The target is a hydrogenase maturation protease from Bacillales.

Target sequence: MKILVLGLGNRLMKDDGIGVELVEALLNEKYMDKEIEYAVGETDLNYCLDVIENRQYIIVIDAVMMGKQPGEASVLPLSELVRSKPGLSMHHLHFLDLLHQFGERKQGMLIGIEPFELDFHLGLSKGLKEQFKRILNDVMSILNQYKSN

Starting minibinder sequence: GALEVLDDLYAELEDKYDNGEVSEKNYKKLVSAINSAKDIVKEYGDDFDLHEKVIYYLRQMYYEILRQ

Here is the predicted structure of the unmutated complex.
């Protein structure tokens, strides 16, 4: 099973960059599995379309506001991502439109990380930086559970 | 340059605020964002790809807030 893990978000909006930072960390730590590929999509819709086009299994990592504590992860099947879902950002809405064009034929999930702060500033908030290693371990655990399916 | 674009956006924001087209809350948010963008451009003065991204996303935020 070939799984694409796609990091989304905007590094210029503090914790909205968490999905990008996590995927880059997974690449740098050489968390290598023959069945998992990683892509840093940021907010580039055309690039994201290109990398998902011929992939059946997509895992998106991004920031979401689901009412949990900052740094907590939520796991949502792609089939449950709709425009009316609370906590969706503006780039989530555009990506969800694209996934509706392909995503009813794609399987996978969203791993959403609750932000501490969302402000125009390059880089993660202090709070998310302090929890980064724990969050990365949580994400790796989720990815391991998914690929055993 | 990038700083000239940011100064122009700031001047536009000041005009809108003076005309009552922007709430004080949103004005403060946008001023903070413009100042952050200027700091990035100054700190990474040779990274023109970054400058373009900063301006692009700042404008997205700016006009989204003005729509509220």
């Amino acid at each position: 099973m070939k799984i694409l893990v796609l990091g989304l978000g905007n590094r210029l909006m503090k914790d909205d960059g968490i999905g990008v930072e996590l995927v880059e960390a997974l690449l740098n730590e050489k968390y290598m599995d023959k069945e998992i590929e990683y892509a840093v999509g940021e907010t580039d819709l055309n690039y994201c379309l290109d990398v998902i086009e011929n992939r059946q299994y997509i895992i998106v990592i991004d920031a979401v506001m689901m009412g949990k504590q900052p740094g907590e992860a939520s796991v949502l099947p792609l089939s449950e991502l709709v425009r009316s879902k609370p906590g969706l950002s503006m780039h989530h809405l555009h990506f969800l439109d694209l996934l509706h064009q392909f995503g009813e034929r794609k399987q996978g999930m969203l791993i959403g990380i609750e932000p501490f702060e969302l402000d125009f500033h390059l880089g993660l908030s202090k709070g998310l930086k302090e929890q980064f290693k724990r969050i990365l371990n949580d994400v790796m655990s989720i990815l391991n559970q998914y690929k055993s399916n | 340059g990038a700083l000239e674009v940011l100064d122009d956006l700031y001047a536009e924001l000041e005009d809108k605020y003076d005309n009552g087209e922007v709430s004080e809350k949103n004005y403060k948010k946008l001023v903070s964002a413009i100042n952050s963008a200027k700091d990035i451009v100054k700190e990474y003065g040779d990274d023109f790809d970054l400058h373009e991204k900063v301006i692009y996303y700042l404008r997205q935020m700016y006009y989204e807030i003005l729509r509220q």

All structures and outcomes here come from comparing computed models, not from measurement.

Step 1 substitutes Y57T in the binder's third helix, and the modeled complex is greatly stabilized. The tyrosine lies against target N10, L12 and T43, hydrogen-bonding to T43. Threonine instead bonds to target N10 and touches L12, M13 and F120. Its compact combination of hydroxyl and methyl probably suits this partly polar, partly greasy patch. This becomes the current lead.

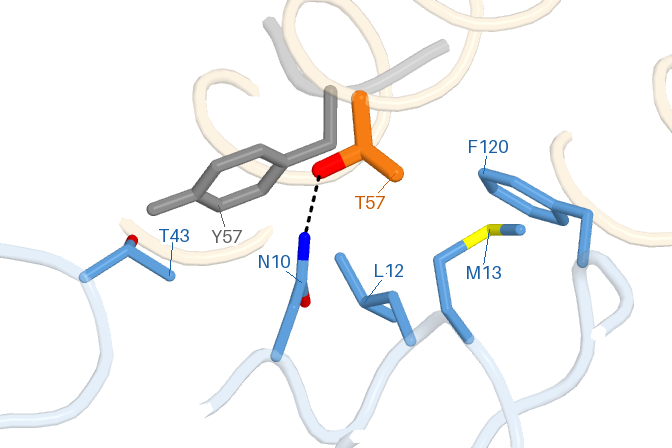
Y57T, with the old side chain gray, the new one orange, and target N10, L12, M13, T43 and F120 blue. Only one of the repeated predictions is pictured each time, with dashes for its possible hydrogen bonds; only those that persist from model to model count as bonds in the text.

In step 2, the A33G variant looks like a worse binder than the current lead in the prediction. Alanine, on helix 2, rests against target F120, which glycine scarcely reaches. Losing the methyl may cost this design packing or helix stability, and alanine stays.

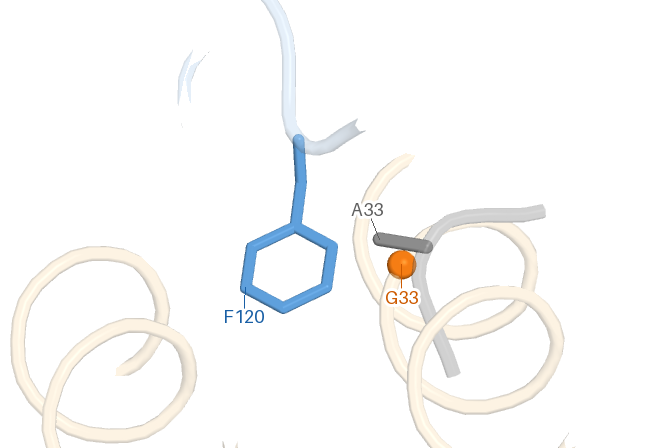
A33G beside target F120.

Step 3, L58M+M61F, gives a binder predicted to be tighter. On helix 3, position 58 still meets target F120, while the new ring at 61 touches target M13 as well as F120. Binder K29 also gains a salt bridge to target D119. Both substitutions enter the lead, though this step cannot apportion the credit.

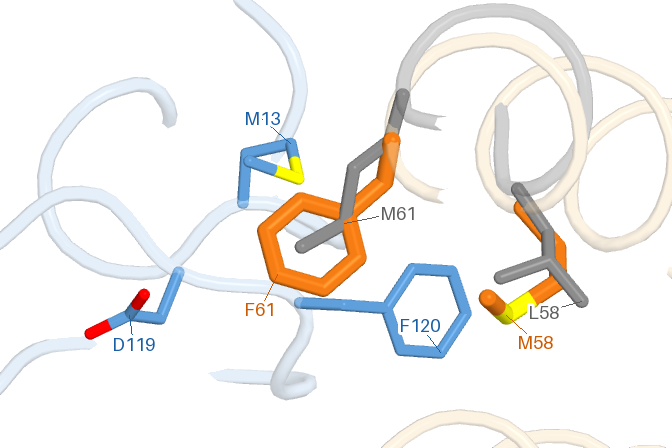
L58M+M61F with target M13, D119 and F120.

The model for step 4 suggests that F61M loosens binding. Restoring methionine removes the contact with target M13 and binder K29's bridge to target D119. Because binder M58 remains, this isolates a benefit of phenylalanine, plausibly its broader hydrophobic face. The lead keeps F61.

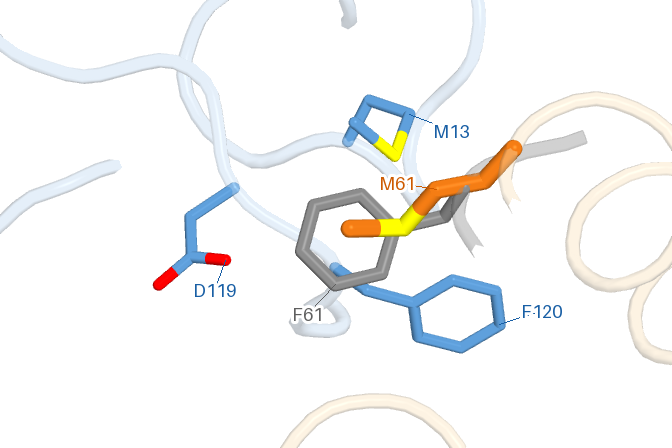
F61M with target M13, D119 and F120.

When A37V+F61W is modeled in step 5, the complex is strongly destabilized. In the lead, both positions touch target F120, but the variant has no reliable placement from which to read contacts. Crowding by either larger side chain is one possibility.

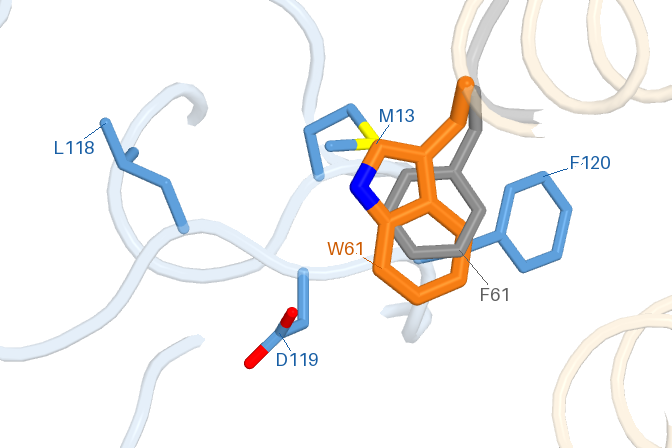
F61W laid onto the earlier design's pose, near target M13, L118, D119 and F120.

The A37K+F61L variant of step 6 looks like a far worse binder in the computation. It too cannot be placed with confidence. Lysine would bring a charge beside the ring of target F120, and leucine would remove an aromatic partner, but their effects cannot be separated.

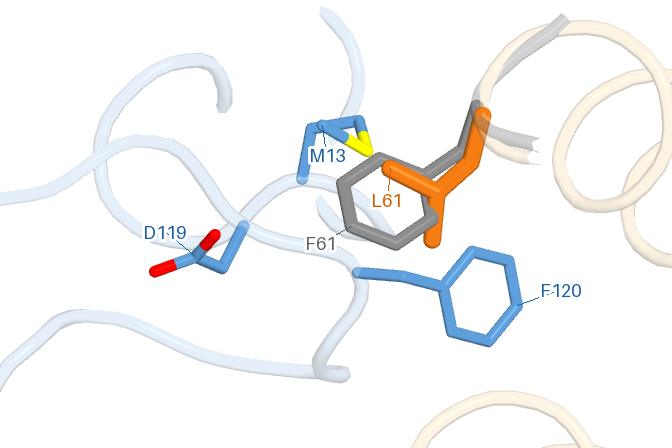
F61L laid onto the earlier design's pose, near target M13, D119 and F120.

For step 7, E12D+K42E, predicted binding is on par with the current lead. These binder positions, on helices 1 and 2, make no lasting target contact before or after, which may be why even a charge reversal matters little. Neither substitution is kept.

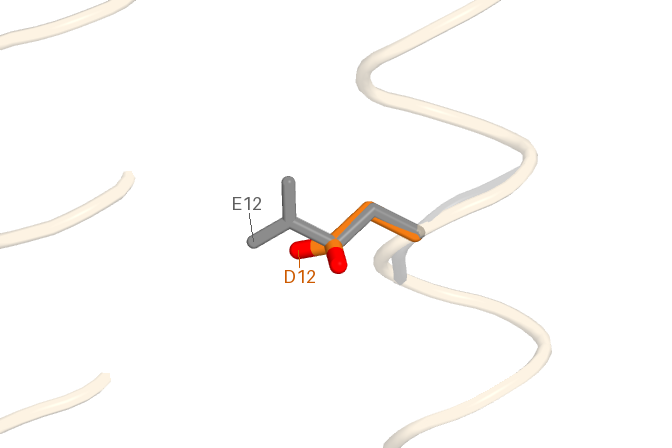
E12D, with the old binder laid onto the new pose and no target residue close enough to draw.

Modeling step 8 suggests that I40M+F61I greatly loosens binding. On helix 2, methionine extends position 40's reach from target L122 to F120 and H121, while isoleucine at 61 still meets target M13 and F120. However, binder K29, A33 and T57 lose their contacts with target D119, F120 and L12, respectively. The added contacts apparently do not make up for those disturbed.

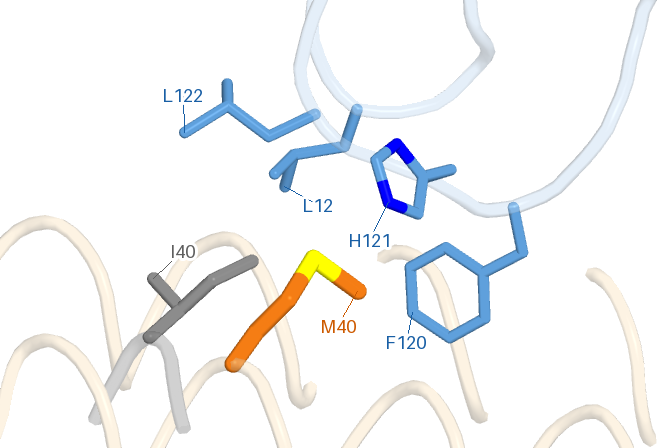
I40M among target L12, F120, H121 and L122.

With K29Y+A37Y in step 9, the modeled complex is much less stable. Position 29 trades its bridge to target D119 for contact with F120. Tyrosine at 37 retains target F120 and reaches L12, hydrogen-bonding to its backbone. The binder shifts, separating its T57 from target M13 and F120, and its M58 from F120. Bulk at 37 may be prying helix 3 away.

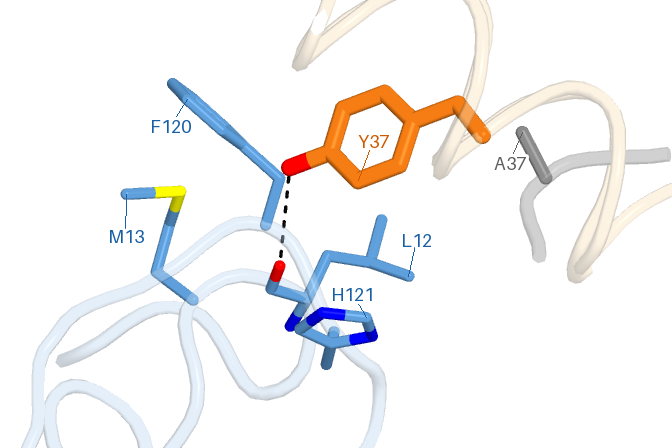
A37Y among target L12, M13, F120 and H121.

Step 10's I40Y+F61V variant looks far weaker than the current lead in the prediction. The original side chains cover target L122, M13 and F120. The variant's placement is too uncertain for contacts to explain the result.

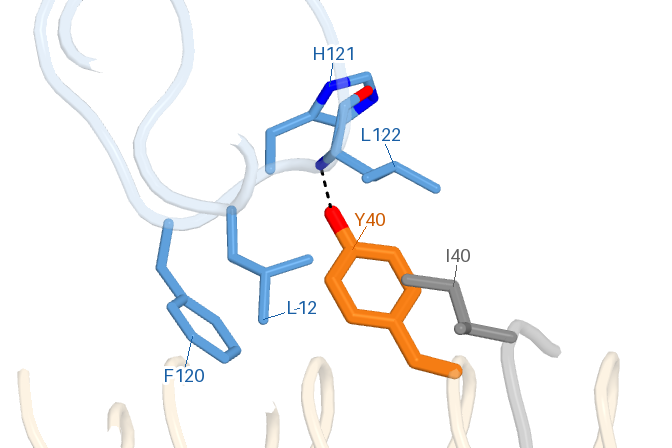
I40Y with target L12, F120, H121 and L122.

Step 11, I40L, is expected to bind about as well as the lead. Leucine leans on target L122 just as isoleucine does, so a similarly sized hydrophobic group seems sufficient. Isoleucine is retained.

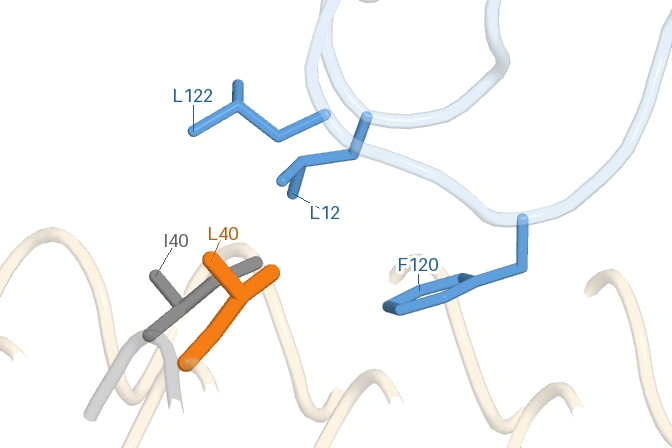
I40L near target L12, F120 and L122.

The model for step 12 suggests that K29Y leaves binding essentially unchanged. Tyrosine lies against target D119 in place of the salt bridge, and binder Y44 picks up target L122, perhaps compensating. Lysine stays, and the result points toward A37Y as the likelier problem in step 9.

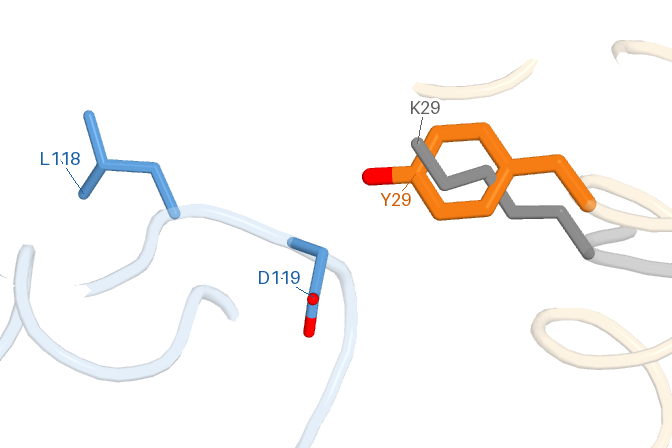
K29Y beside target L118 and D119.

When K53Y is modeled in step 13, the complex is destabilized. This helix 3 lysine forms a salt bridge with target E42. Tyrosine instead hydrogen-bonds to target N10 and T43 and rests against N10 and L12, while binder K29 loses target D119. The charge pairs appear to be worth more than these neutral replacements.

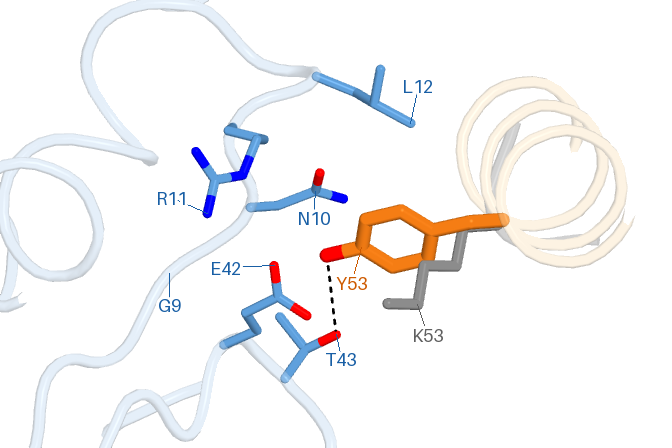
K53Y with target G9, N10, R11, L12, E42 and T43.

In step 14, the modeled A33W+K53I variant looks like a much worse binder. Tryptophan spreads beyond target F120 to M13 and D119, hydrogen-bonding to the latter, and isoleucine exchanges the bridge to target E42 for contact with L12. The binder moves, and its K29, T57 and F61 lose target D119, L12 and F120, respectively. Added bulk, lost charge or both could be responsible.

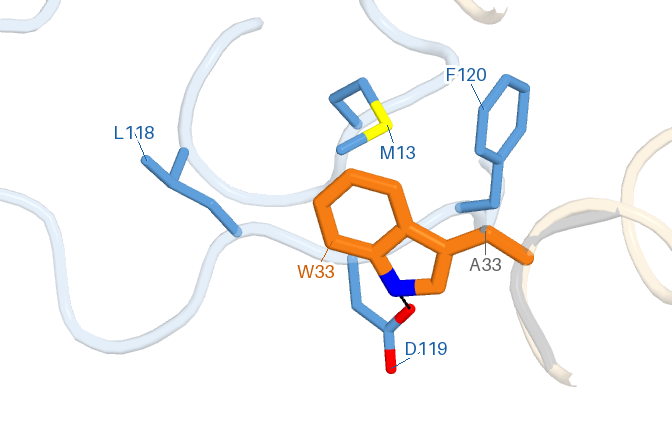
A33W, with the old binder laid onto the new pose, near target M13, L118, D119 and F120.

For step 15, E12A+F61E, the prediction is looser binding. Binder position 12 still has no steady target partner. Glutamate at 61 keeps target M13 but loses F120, and binder K29's bridge disappears. A carboxylate probably fits poorly beside hydrophobic side chains and the target's acidic D119.

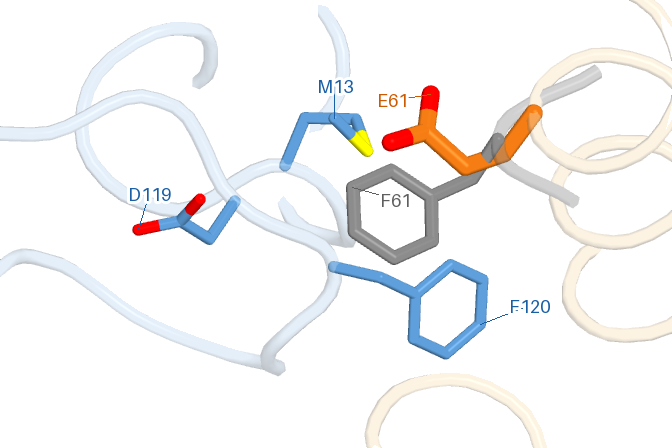
F61E near target M13, D119 and F120.

The computed complex in step 16 suggests that G45A+T57A loosens binding sharply. Binder loop position 45 makes no persistent contact either way. Alanine at 57 retains target F120 but gives up L12, M13 and the hydrogen bond to N10, and binder K29's bridge also goes. Small size alone therefore seems not to explain threonine's value, although the loop substitution may contribute.

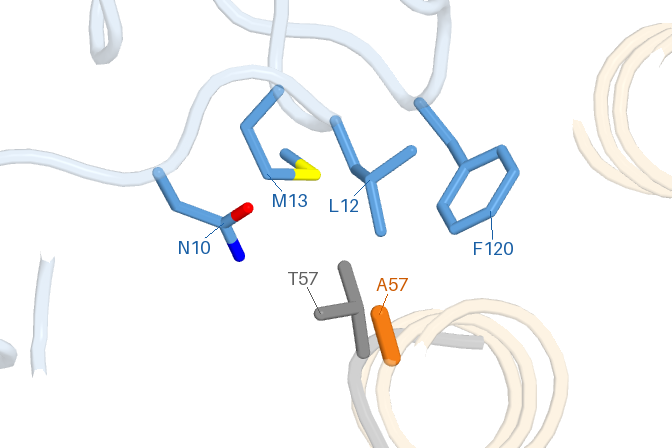
T57A with target N10, L12, M13 and F120.

Modeling K29L+V54K in step 17 yields a severely destabilized complex. No dependable binding orientation emerges. Leucine cannot form the bridge to target D119, and lysine would put a charge where the helix 3 valine meets target L12, so either might contribute.

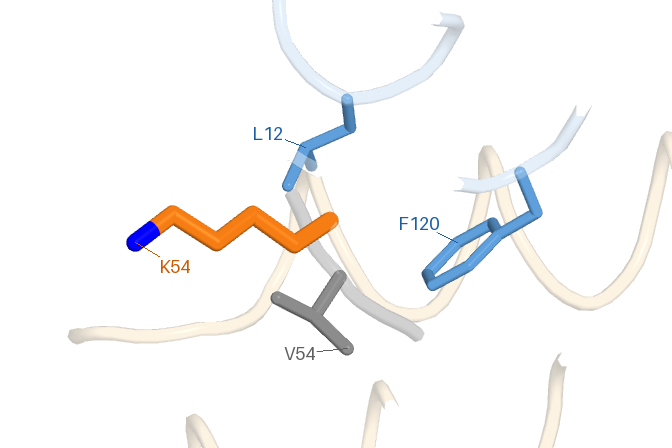
V54K laid onto the earlier design's pose, near target L12 and F120.

The D15E+T57Y variant of step 18 looks like a poorer binder in the model. Position 15, on helix 1, has no stable target contact in either form. Tyrosine at 57 moves the hydrogen bond from target N10 back to T43 and loses M13 and F120, consistent with step 1. The lead is still the design from step 3.

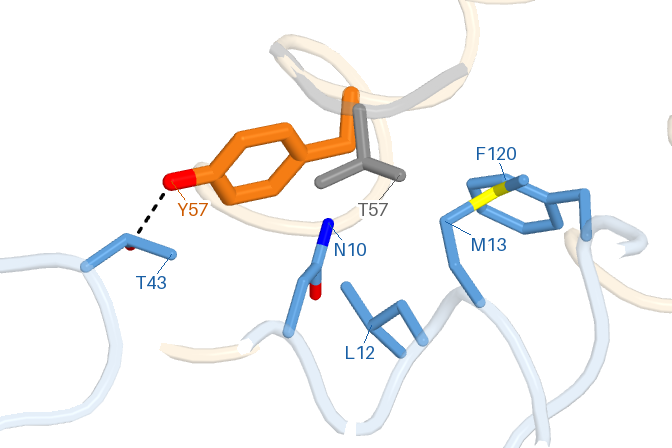
T57Y with target N10, L12, M13, T43 and F120.

Step 19, K29R+A33G, is predicted to bind more tightly than the current lead. Arginine keeps the bridge to target D119 and adds a hydrogen bond to the backbone of L118. Glycine only grazes target F120, but binder S36 and V54 now meet that ring, and binder K53 reaches target L12. Since A33G alone hurts in an earlier background, arginine may outweigh its cost, or glycine may allow closer seating here. Both substitutions are kept.

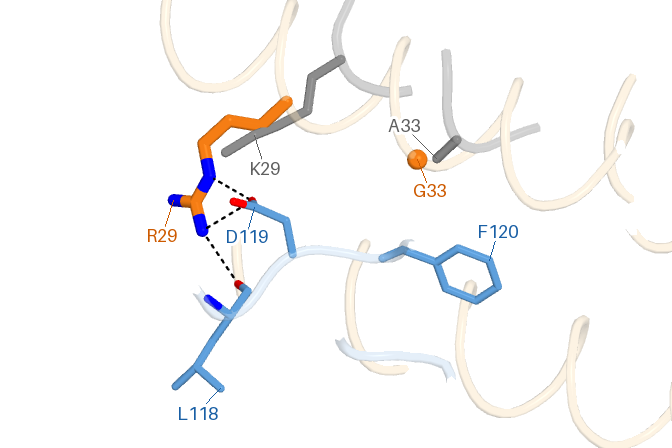
K29R+A33G with target L118, D119 and F120.

The best design overall carries K29R+A33G+Y57T+L58M+M61F. It is predicted to bind far better than the start, with a confidently modeled interface.

Final sequence: GALEVLDDLYAELEDKYDNGEVSEKNYKRLVSGINSAKDIVKEYGDDFDLHEKVIYTMRQFYYEILRQ

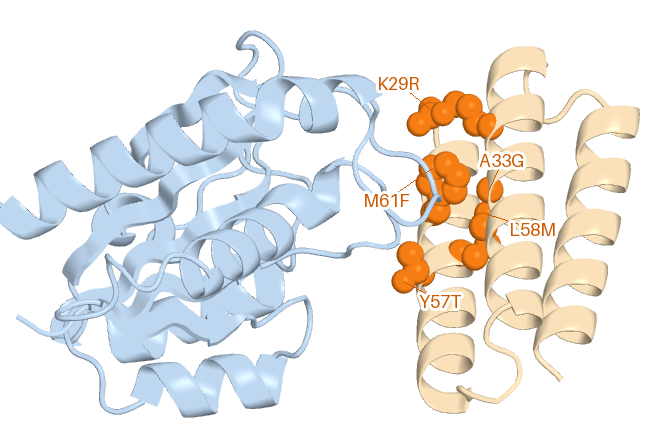
The final complex, with the target pale blue, the binder pale orange and side chains that differ from the start as orange spheres.

The predictions favor a binder whose second and third helices surround the target's loop residue F120 and cover nearby L12 and M13. At binder position 57, they prefer threonine, which combines that packing with a hydrogen bond to target N10. At 61 they prefer phenylalanine, as every variant replacing it fares worse, though most carry another substitution. Small binder residues S36 and A37 and hydrophobic I40, V54 and M58 complete the surface, with leucine tolerated at 40.

Around this core, the models favor lysine at 53 facing target E42, and arginine at 29 facing target D119 and the L118 backbone, the arginine tested only alongside glycine at 33. They disfavor tyrosine at 53 or 57. On the less certain evidence of paired substitutions, they also argue against bulk at 33 or 37, alanine at 57, and charge at 37, 54 or 61, where the binder needs to sit closely against the target's hydrophobic side chains.